# Reading an antibody interface with a phage tail assembly protein

The starting design is an antibody Fv modelled against a phage tail assembly protein. Every structure and outcome here comes from computation, not from an experiment.

Target sequence: MNTGERIKLNFPIEYDGVPIADIALRRPTVGDHLAVQKSAGTDAEREIRLIANLAELPPAAIHQLDMKDYAQLQKVLGGFLQ

Starting design: VH: QVQLQESGPGLVKPSETLSLTCTVSGFSLESLILHWVRQAPGKGLEWLGVRASGGNTKYNTPFTSRLTISVDTSKNQFSLKLSSVTAADTAVYYCARSNDGAFDHWGQGTLVTVSS VL: EIVLTQSPDFQSVTPKEKVTITCRASQSVSSRLHWYQQKPDQSPKLLIKHASTLASGIPSRFSGSGSGTDFTLTINSLEAEDAATYYCQQNKNNPLTFGQGTKLEIK

Structure prediction before any mutation:
């Protein structure tokens, strides 16, 4: 309940020498949300920064994901709010 | 601004474990991709391995059985452990951050000598 | 493993001259090649990223070119402070590898 989720990627990636076949998302806090809302950019860019922070990966790594895997991360993020 | 600083003992006996810490400071919204690189005296640079803050890791093939890179996010520290060292492991050890493939920040380096 | 071979290994150079250092990759690295400067007893410093992009704070006398397997670092008017060892590095394939280095000394 209070732990995050680990998401297996359908399309693994490699970023800066790091193979990424799964992503662990921690549960977001109000502070996490506030931090990205203060940043410039579109709503999509802010969401990517939030997911990157929760995954403890650079946003550039999230940019490399297949959209199917990104949609899976969005679903997990939304599920934290149930 | 991101800054990196290595620390650890400068002398290690053969067959023991070399243990180093890289302390990271500065403000960033990005999580780190941190590498360890070493340089034997008078020699070139050798890549040891990489770890993302989130846990994803890769080690250079010769080191897979001896090398562990770990992270303590509460202290902003990455650690390197290299077991069963020999004189061939004598080197200056660097931690370095990568950004889109390039090492844009390096620690000052720390010399580790393996000697009886 | 991608082997990076630099040329020359060593060069003694006169200030204000143009210096060219090459790096040849054993297979294509596209533009995923970077250059570093290392002065004695110092850590490496990034000069050029992605073959040709000047890193922040690096003087414009430094430039890089190439793609694929053949890359060049150029210093257009050498200064005494440029005496150092220069390394190329690729991140196209694991393991990440460095060239053997090119040492520049001032005459």
């Amino acid at each position: 309940m209070n732990t995050g989720e680990r998401i297996k990627l359908n399309f693994p990636i490699e970023y800066d020498g790091v193979p990424i076949a799964d992503i662990a998302l921690r549960r977001p806090t109000v502070g996490d949300h506030l931090a990205v809302q203060k940043s410039a950019g579109t709503d999509a860019e802010r969401e990517i920064r939030l997911i990157a922070n929760l995954a403890e990966l650079p946003p550039a790594a999230i940019h490399q994901l297949d959209m199917k895997d990104y949609a899976q991360l969005q679903k997990v993020l939304g599920g934290f709010l149930q | 601004q991101v800054q990196l600083q290595e620390s650890g003992p400068g002398l290690v006996k053969p067959s023991e474990t070399l243990s180093l810490t890289c302390t990271v400071s500065g403000f960033s919204l990005e999580s780190l991709i941190l590498h360890w690189v070493r340089q034997a005296p008078g020699k070139g640079l050798e890549w040891l391995g990489v770890r993302a803050s989130g846990g994803n890791t890769k080690y250079n093939t010769p080191f897979t059985s001896r090398l562990t890179i770990s992270v303590d996010t509460s202290k902003n520290q990455f650690s390197l452990k290299l077991s069963s060292v020999t004189a061939a492991d004598t080197a200056v050890y660097y931690c370095a951050r990568s950004n889109d493939g390039a090492f844009d920040h390096w620690g000052q380096g720390t010399l580790v000598t393996v000697s009886s | 493993e991608i082997v990076l071979t630099q040329s020359p290994d060593f060069q003694s150079v006169t200030p204000k001259e143009k210096v060219t250092i090459t790096c040849r990759a054993s297979q294509s690295v596209s533009s995923r090649l970077h250059w570093y400067q290392q002065k004695p007893d110092q850590s490496p410093k990034l000069l050029i990223k992605h073959a040709s992009t000047l890193a922040s704070g690096i003087p414009s006398r430094f430039s890089g070119s190439g793609s694929g397997t053949d890359f060049t670092l150029t210093i257009n008017s050498l200064e005494a402070e440029d005496a150092a060892t220069y390394y190329c590095q690729q991140n196209k394939n694991n393991p990440l590898t460095f060239g053997q280095g090119t040492k520049l000394e001032i005459k």

Binder residues carry H: (heavy) or L: (light), while target residues have no prefix. Numbering is sequential along each chain.

The Fv covers two neighbouring patches. One is a turn, Asp16 and Gly17, with its flanking strands. CDR-H3 hydrogen-bonds to Asp16, CDR-L3 meets Glu14 and Gly17, and H:Ile33, H:Val50 and H:Asn56 gather around Val18. The other runs from Glu56 to Pro59 and faces CDR-H1 and CDR-H2. Each mutant is compared with the parent sequence, the best design up to that point.

## 1. H:Asp100→Lys + L:Asn94→Tyr

H:Asp100 hydrogen-bonds through its backbone to Tyr15 and Asp16, although its negative charge lies near that of Asp16. L:Asn94 hydrogen-bonds to Glu14 and the Gly17 backbone.

Put simply, this pair is predicted to make the binder stick less tightly. No reliable pose emerges, and the parent sequence stays. Lysine could complement Asp16, but any benefit may be outweighed by losing asparagine's compact amide.

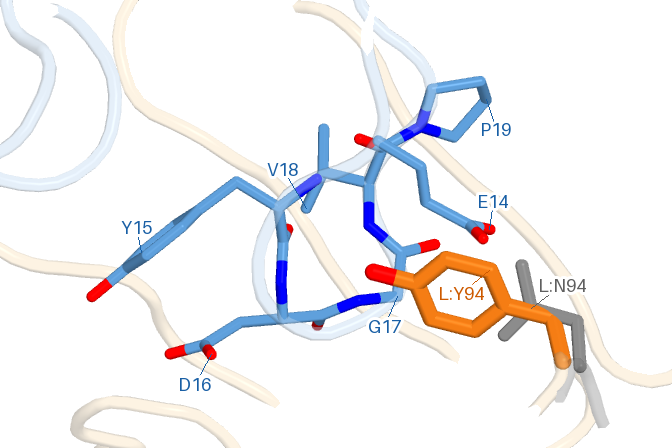
L:Asn94→Tyr is laid onto the parent's pose beside Glu14 to Pro19, with the old side chain gray, the new one orange and target residues blue. Only one of the repeated predictions is pictured each time, with dashes for its possible hydrogen bonds; some don't hold up in repeat predictions, and the text doesn't count them.

## 2. H:Val50→Gln + H:Ser98→Lys + H:Asp100→His

H:Val50 rests against Val18, while H:Ser98 and the H:Asp100 backbone hydrogen-bond to Asp16.

As for these substitutions, the binder ends up with far worse predicted binding and cannot be placed with confidence. All three side chains grow, which may crowd the turn.

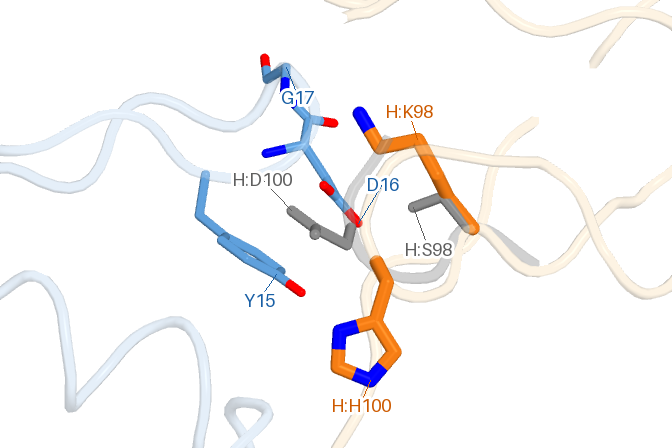
H:Asp100→His + H:Ser98→Lys is laid onto the parent's pose beside Tyr15, Asp16 and Gly17.

## 3. H:Leu29→Tyr + H:Asp100→Tyr

H:Leu29 only grazes Arg49 and Asn53, whereas H:Asp100 sits against Tyr15 and Asp16.

The model's output for this pair is impaired binding. The pose is uncertain, so contacts cannot explain the loss, but removing the like charge near Asp16 evidently does not guarantee a gain.

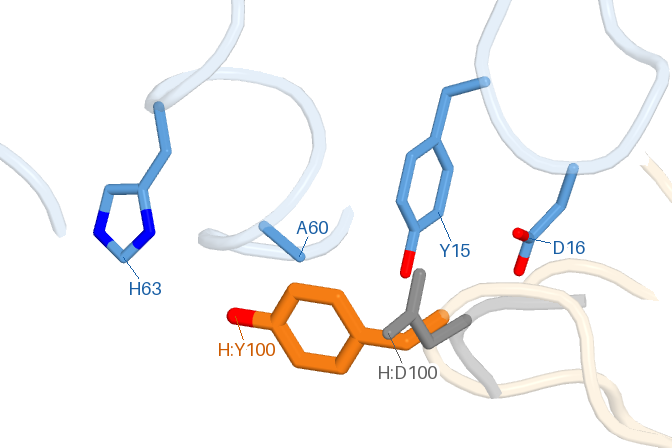
H:Asp100→Tyr is shown with Tyr15, Asp16, Ala60 and His63.

## 4. H:Val50→Thr + H:Ser98→Tyr + H:Gly101→Met

H:Val50 contacts Val18, and both H:Ser98 and the H:Gly101 backbone hydrogen-bond to Asp16.

Per the calculation, this combination appears to compromise binding severely. No dependable pose results. Large side chains may keep CDR-H3 from closing around Asp16, and threonine adds a hydroxyl to a nonpolar contact.

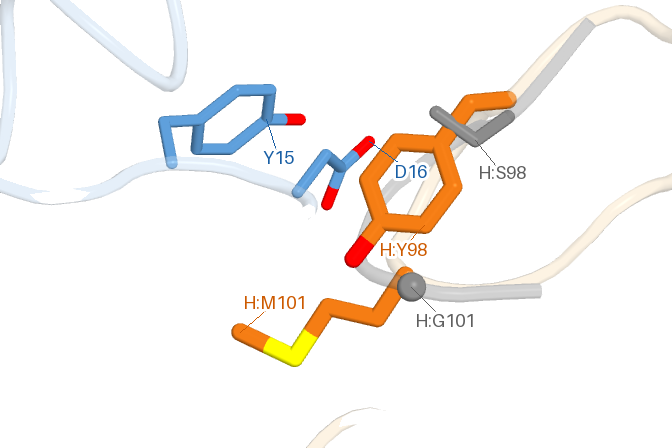
H:Ser98→Tyr + H:Gly101→Met is laid onto the parent's pose beside Tyr15 and Asp16.

## 5. H:Leu29→Tyr + H:Val50→Asn

H:Leu29 lies at the rim near Arg49 and Asn53, and H:Val50 makes hydrophobic contact with Val18.

Assessed for binding, this mutant is predicted to hold far less strongly than the parent sequence. Its placement is unresolved. Mutant 3 shares the tyrosine and loses less, suggesting that a polar amide facing Val18 is costly.

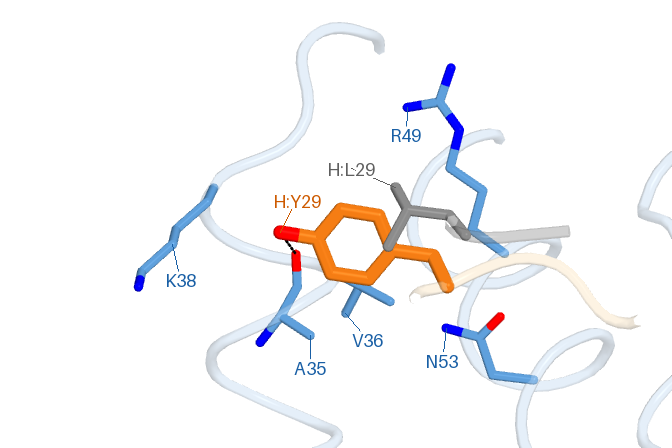
H:Leu29→Tyr is shown with Ala35, Val36, Lys38, Arg49 and Asn53.

## 6. H:Ser31→Thr + H:Val50→Phe + H:Ser98→Asp

H:Ser31 lies against Glu56 and hydrogen-bonds to the Leu57 backbone. H:Val50 meets Val18, and H:Ser98 bonds to Asp16.

Put simply, the modelled binder sticks far less tightly, with no trustworthy pose. The new aspartate may repel Asp16, and phenylalanine, though hydrophobic, may be too large for valine's place.

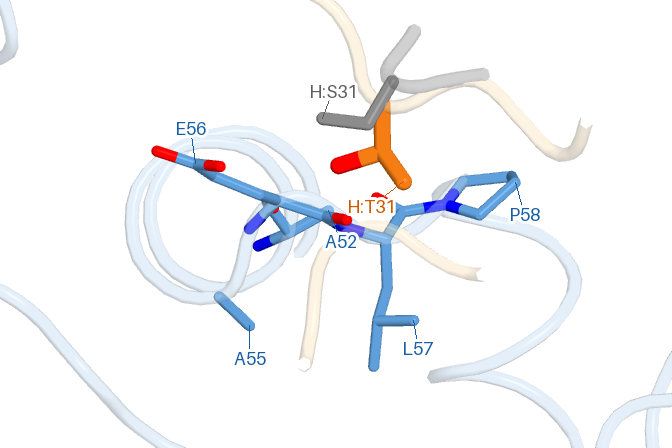
H:Ser31→Thr is laid onto the parent's pose beside Ala52 and Ala55 to Pro58.

## 7. H:Glu30→Ser + L:Leu96→Trp

H:Glu30 leans on Pro59, while L:Leu96 has no consistent contact with the target.

As for this pair, the binder ends up binding far better in the prediction, and the mutant becomes the parent sequence. L:Trp96 presses against Asp16 and Gly17, and H:Val50 also reaches Gly17. H:Ser30 only brushes Glu56, and H:Ser31 loses its packing there.

Glycine leaves the turn's backbone exposed, so a broad indole ring plausibly covers it well. Removing a negative charge near Glu56 may also help, and the two effects cannot be separated.

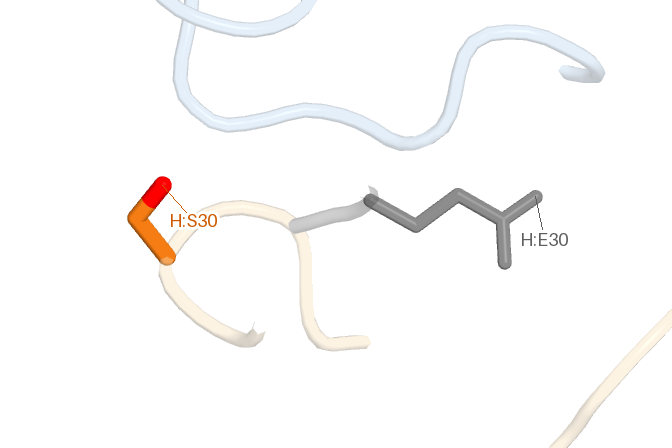
H:Glu30→Ser is shown with the earlier binder laid onto the mutant's pose and no target residue near enough to draw.

## 8. H:Ser53→Asp + H:Asn56→Tyr + H:Asp100→Asn

H:Ser53 contacts Glu56. H:Asn56 lies across Val18 and Ile20 and hydrogen-bonds to the Asp22 backbone, while the H:Asp100 backbone engages Tyr15 and Asp16.

The model's output here is greatly impaired binding, without a convincing pose. Likely causes include an acid placed beside Glu56 and the loss of the amide that reaches Asp22.

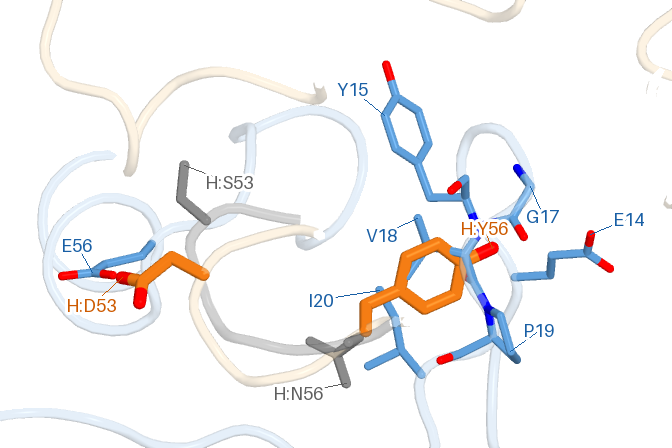
H:Asn56→Tyr + H:Ser53→Asp is laid onto the parent's pose beside Glu14, Tyr15, Gly17 to Ile20 and Glu56.

## 9. H:Ser30→Ala + H:Ser98→Tyr + L:Asn94→Leu

H:Ser30 skims Glu56, H:Ser98 hydrogen-bonds to Asp16, and L:Asn94 bonds to Glu14 and Gly17.

Per the calculation, these substitutions appear to weaken binding sharply. The new contacts are uncertain, but replacing small polar groups on both sides of the turn probably disrupts its hydrogen bonding.

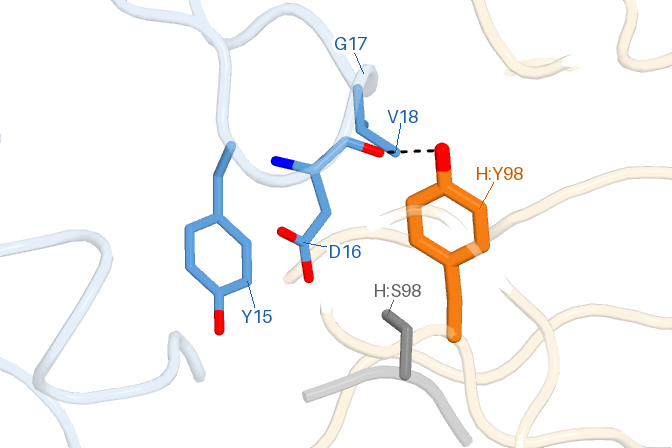
H:Ser98→Tyr is shown with Tyr15, Asp16, Gly17 and Val18.

## 10. H:Ser31→Gly + H:Ser53→Gly

H:Ser31 now makes only light contact with Leu57 and Pro58, and H:Ser53 rests on Glu56.

Assessed for binding, this mutant is expected to hold about as strongly as the parent sequence, which is retained. H:Gly31 remains peripheral, and H:Gly53 takes over the backbone hydrogen bond to Glu56 from H:Gly54. H:Ala52 replaces H:Ile33 against Val18, and H:Val50 loses Gly17. These shifts may offset one another, and neither serine side chain seems essential.

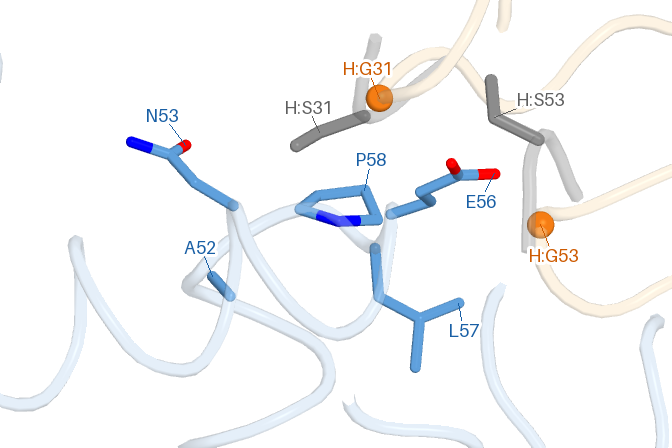
H:Ser31→Gly + H:Ser53→Gly is shown with Ala52, Asn53, Glu56, Leu57 and Pro58.

## 11. H:Ser30→Lys + H:Ser31→Leu + H:Thr57→Met

All three positions make glancing contacts: H:Ser30 with Glu56, H:Ser31 with Leu57 and Pro58, and H:Thr57 with Val18 and Pro19.

Put simply, this set is predicted to make the binder stick more tightly, and it is carried forward. H:Lys30 lies against Glu56, though near the positive Arg26. H:Leu31 just reaches Ala52 and Asn53, while H:Met57 stays marginal. H:Ser53 gains a hydrogen bond to Glu56 as H:Gly54 loses its own, and H:Lys58 no longer packs against Pro19. The longer CDR-H1 side chains may fill out the rim, but no substitution is tested alone.

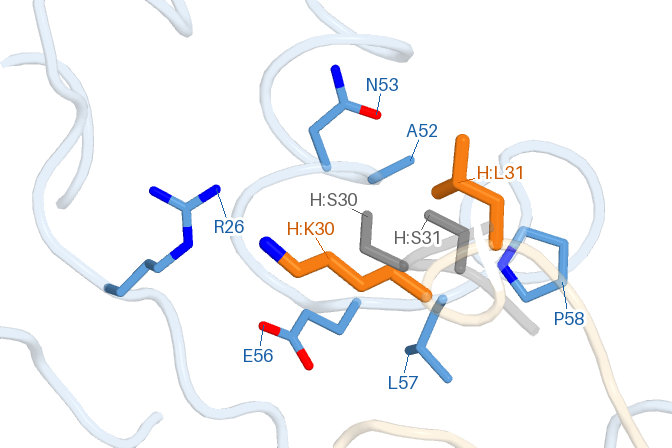
H:Ser30→Lys + H:Ser31→Leu is shown with Arg26, Ala52, Asn53 and Glu56 to Pro58.

## 12. H:Gly54→Pro + H:Asp100→Ser

H:Gly54 sits loosely beside Glu56, and the H:Asp100 backbone bonds to Tyr15 and Asp16.

As for this pair, computed binding ends up far worse, with no settled pose. Proline restricts the backbone and lacks an amide hydrogen, so it may distort CDR-H2, although losing H:Asp100 could also contribute.

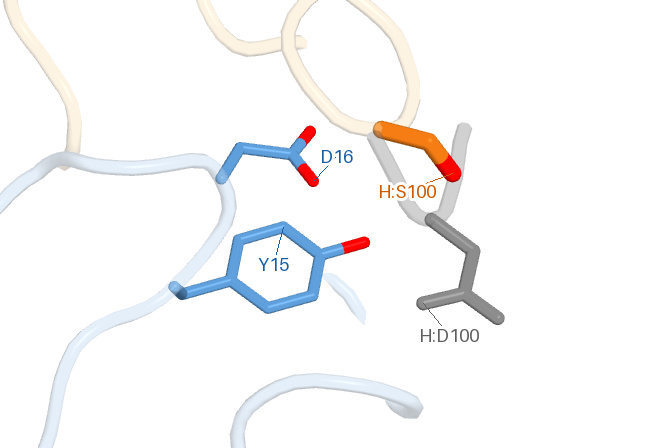
H:Asp100→Ser is shown with Tyr15 and Asp16.

## 13. H:Lys30→Ser + H:Leu32→Tyr

H:Lys30 contacts Glu56 with its charge close to Arg26. H:Leu32 makes no lasting target contact.

The model's output for this pair is improved binding, and the mutant becomes the parent sequence. H:Ser30 stays against Glu56 and bonds backbone to backbone with Leu57, while H:Tyr32 grazes Pro58. H:Leu31 settles onto Ala52. Hydrogen bonds return from H:Gly54 to Glu56 and from H:Asn56 to Asp22, while those from H:Ser53 to Glu56 and from H:Asp100 to Tyr15 disappear. Relief of repulsion with Arg26 and a better seated CDR-H1 are both plausible reasons.

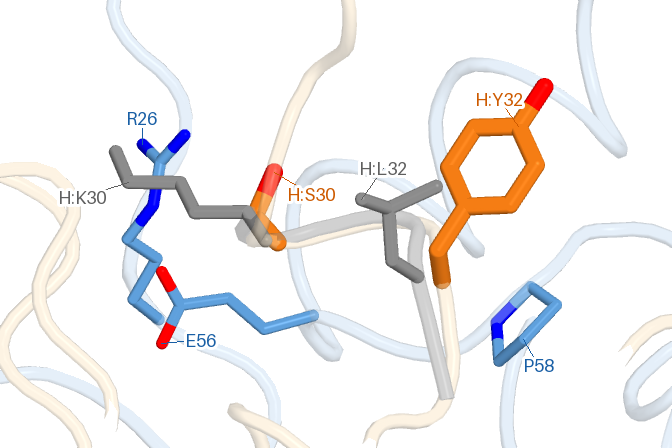
H:Lys30→Ser + H:Leu32→Tyr is shown with Arg26, Glu56 and Pro58.

## 14. H:Tyr32→Asp + H:Ser98→Gly

H:Tyr32 is at the edge of Pro58, and H:Ser98 hydrogen-bonds to Asp16.

Per the calculation, this pair appears to compromise binding badly. The Fv adopts a different pose, in which H:Asp32 forms a salt bridge with Lys8 and H:Gly98 has no stable contact. The new ion pair probably cannot make up for losing the original fit around Asp16.

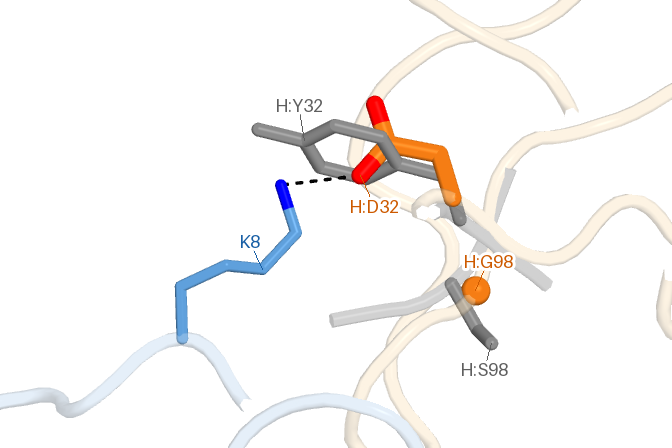
H:Tyr32→Asp + H:Ser98→Gly is shown with Lys8, with the earlier binder laid onto the mutant's pose.

## 15. H:Ser30→Leu + H:Ser53→Asn

H:Ser30 contacts Glu56 and bonds to the Leu57 backbone, while H:Ser53 only brushes Glu56.

Assessed for binding, this mutant is predicted to hold far less strongly than the parent sequence. Both new side chains lie against Glu56, and H:Ala52 gains contact with Val18. However, the backbone bonds to Leu57 and Glu56 vanish, as does the packing of H:Leu31 on Ala52 and of H:Asn56 on Val18. The added bulk may prop the loops away from the target's backbone.

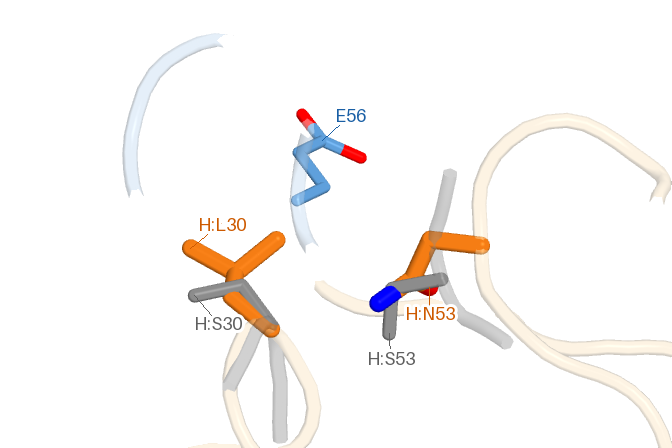
H:Ser30→Leu + H:Ser53→Asn is shown with Glu56.

## What this target wants from a binder

The best design is mutant 13, predicted to bind far better than the start and with a confidently modelled interface. It carries H:Glu30→Ser + H:Ser31→Leu + H:Leu32→Tyr + H:Thr57→Met + L:Leu96→Trp.

Final design: VH: QVQLQESGPGLVKPSETLSLTCTVSGFSLSLYILHWVRQAPGKGLEWLGVRASGGNMKYNTPFTSRLTISVDTSKNQFSLKLSSVTAADTAVYYCARSNDGAFDHWGQGTLVTVSS VL: EIVLTQSPDFQSVTPKEKVTITCRASQSVSSRLHWYQQKPDQSPKLLIKHASTLASGIPSRFSGSGSGTDFTLTINSLEAEDAATYYCQQNKNNPWTFGQGTKLEIK

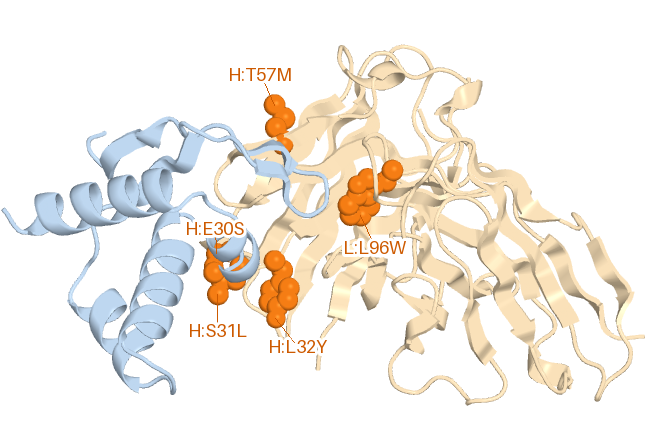
The final complex shows the target in pale blue and the binder in pale orange, with side chains that differ from the start as orange spheres.

Because substitutions always come in groups, preferences at single positions are inferences. At the turn, the predictions favor a small hydroxyl at H:Ser98 and the backbones of H:Asp100 and H:Gly101 around Asp16, with the amide of L:Asn94 and the aromatic ring of L:Trp96 against Gly17. Every mutant that replaces H:Asp100 fares worse, despite the apparent charge conflict.

Around Val18, they favor compact hydrophobic packing by H:Val50, alongside the unvaried H:Ile33, with the H:Asn56 amide reaching Asp22. At Glu56 and Leu57, they favor small residues at H:30, H:53 and H:54 that let the backbones meet, while H:Leu31 offers a nonpolar contact to Ala52.

The predictions disfavor bulk, charge or glycine at H:98, polar or oversized residues at H:50, nonpolar or aromatic replacements at L:94, proline at H:54 and acids beside Glu56. The room for change appears to lie at positions with little contact, around a preserved grip on the turn.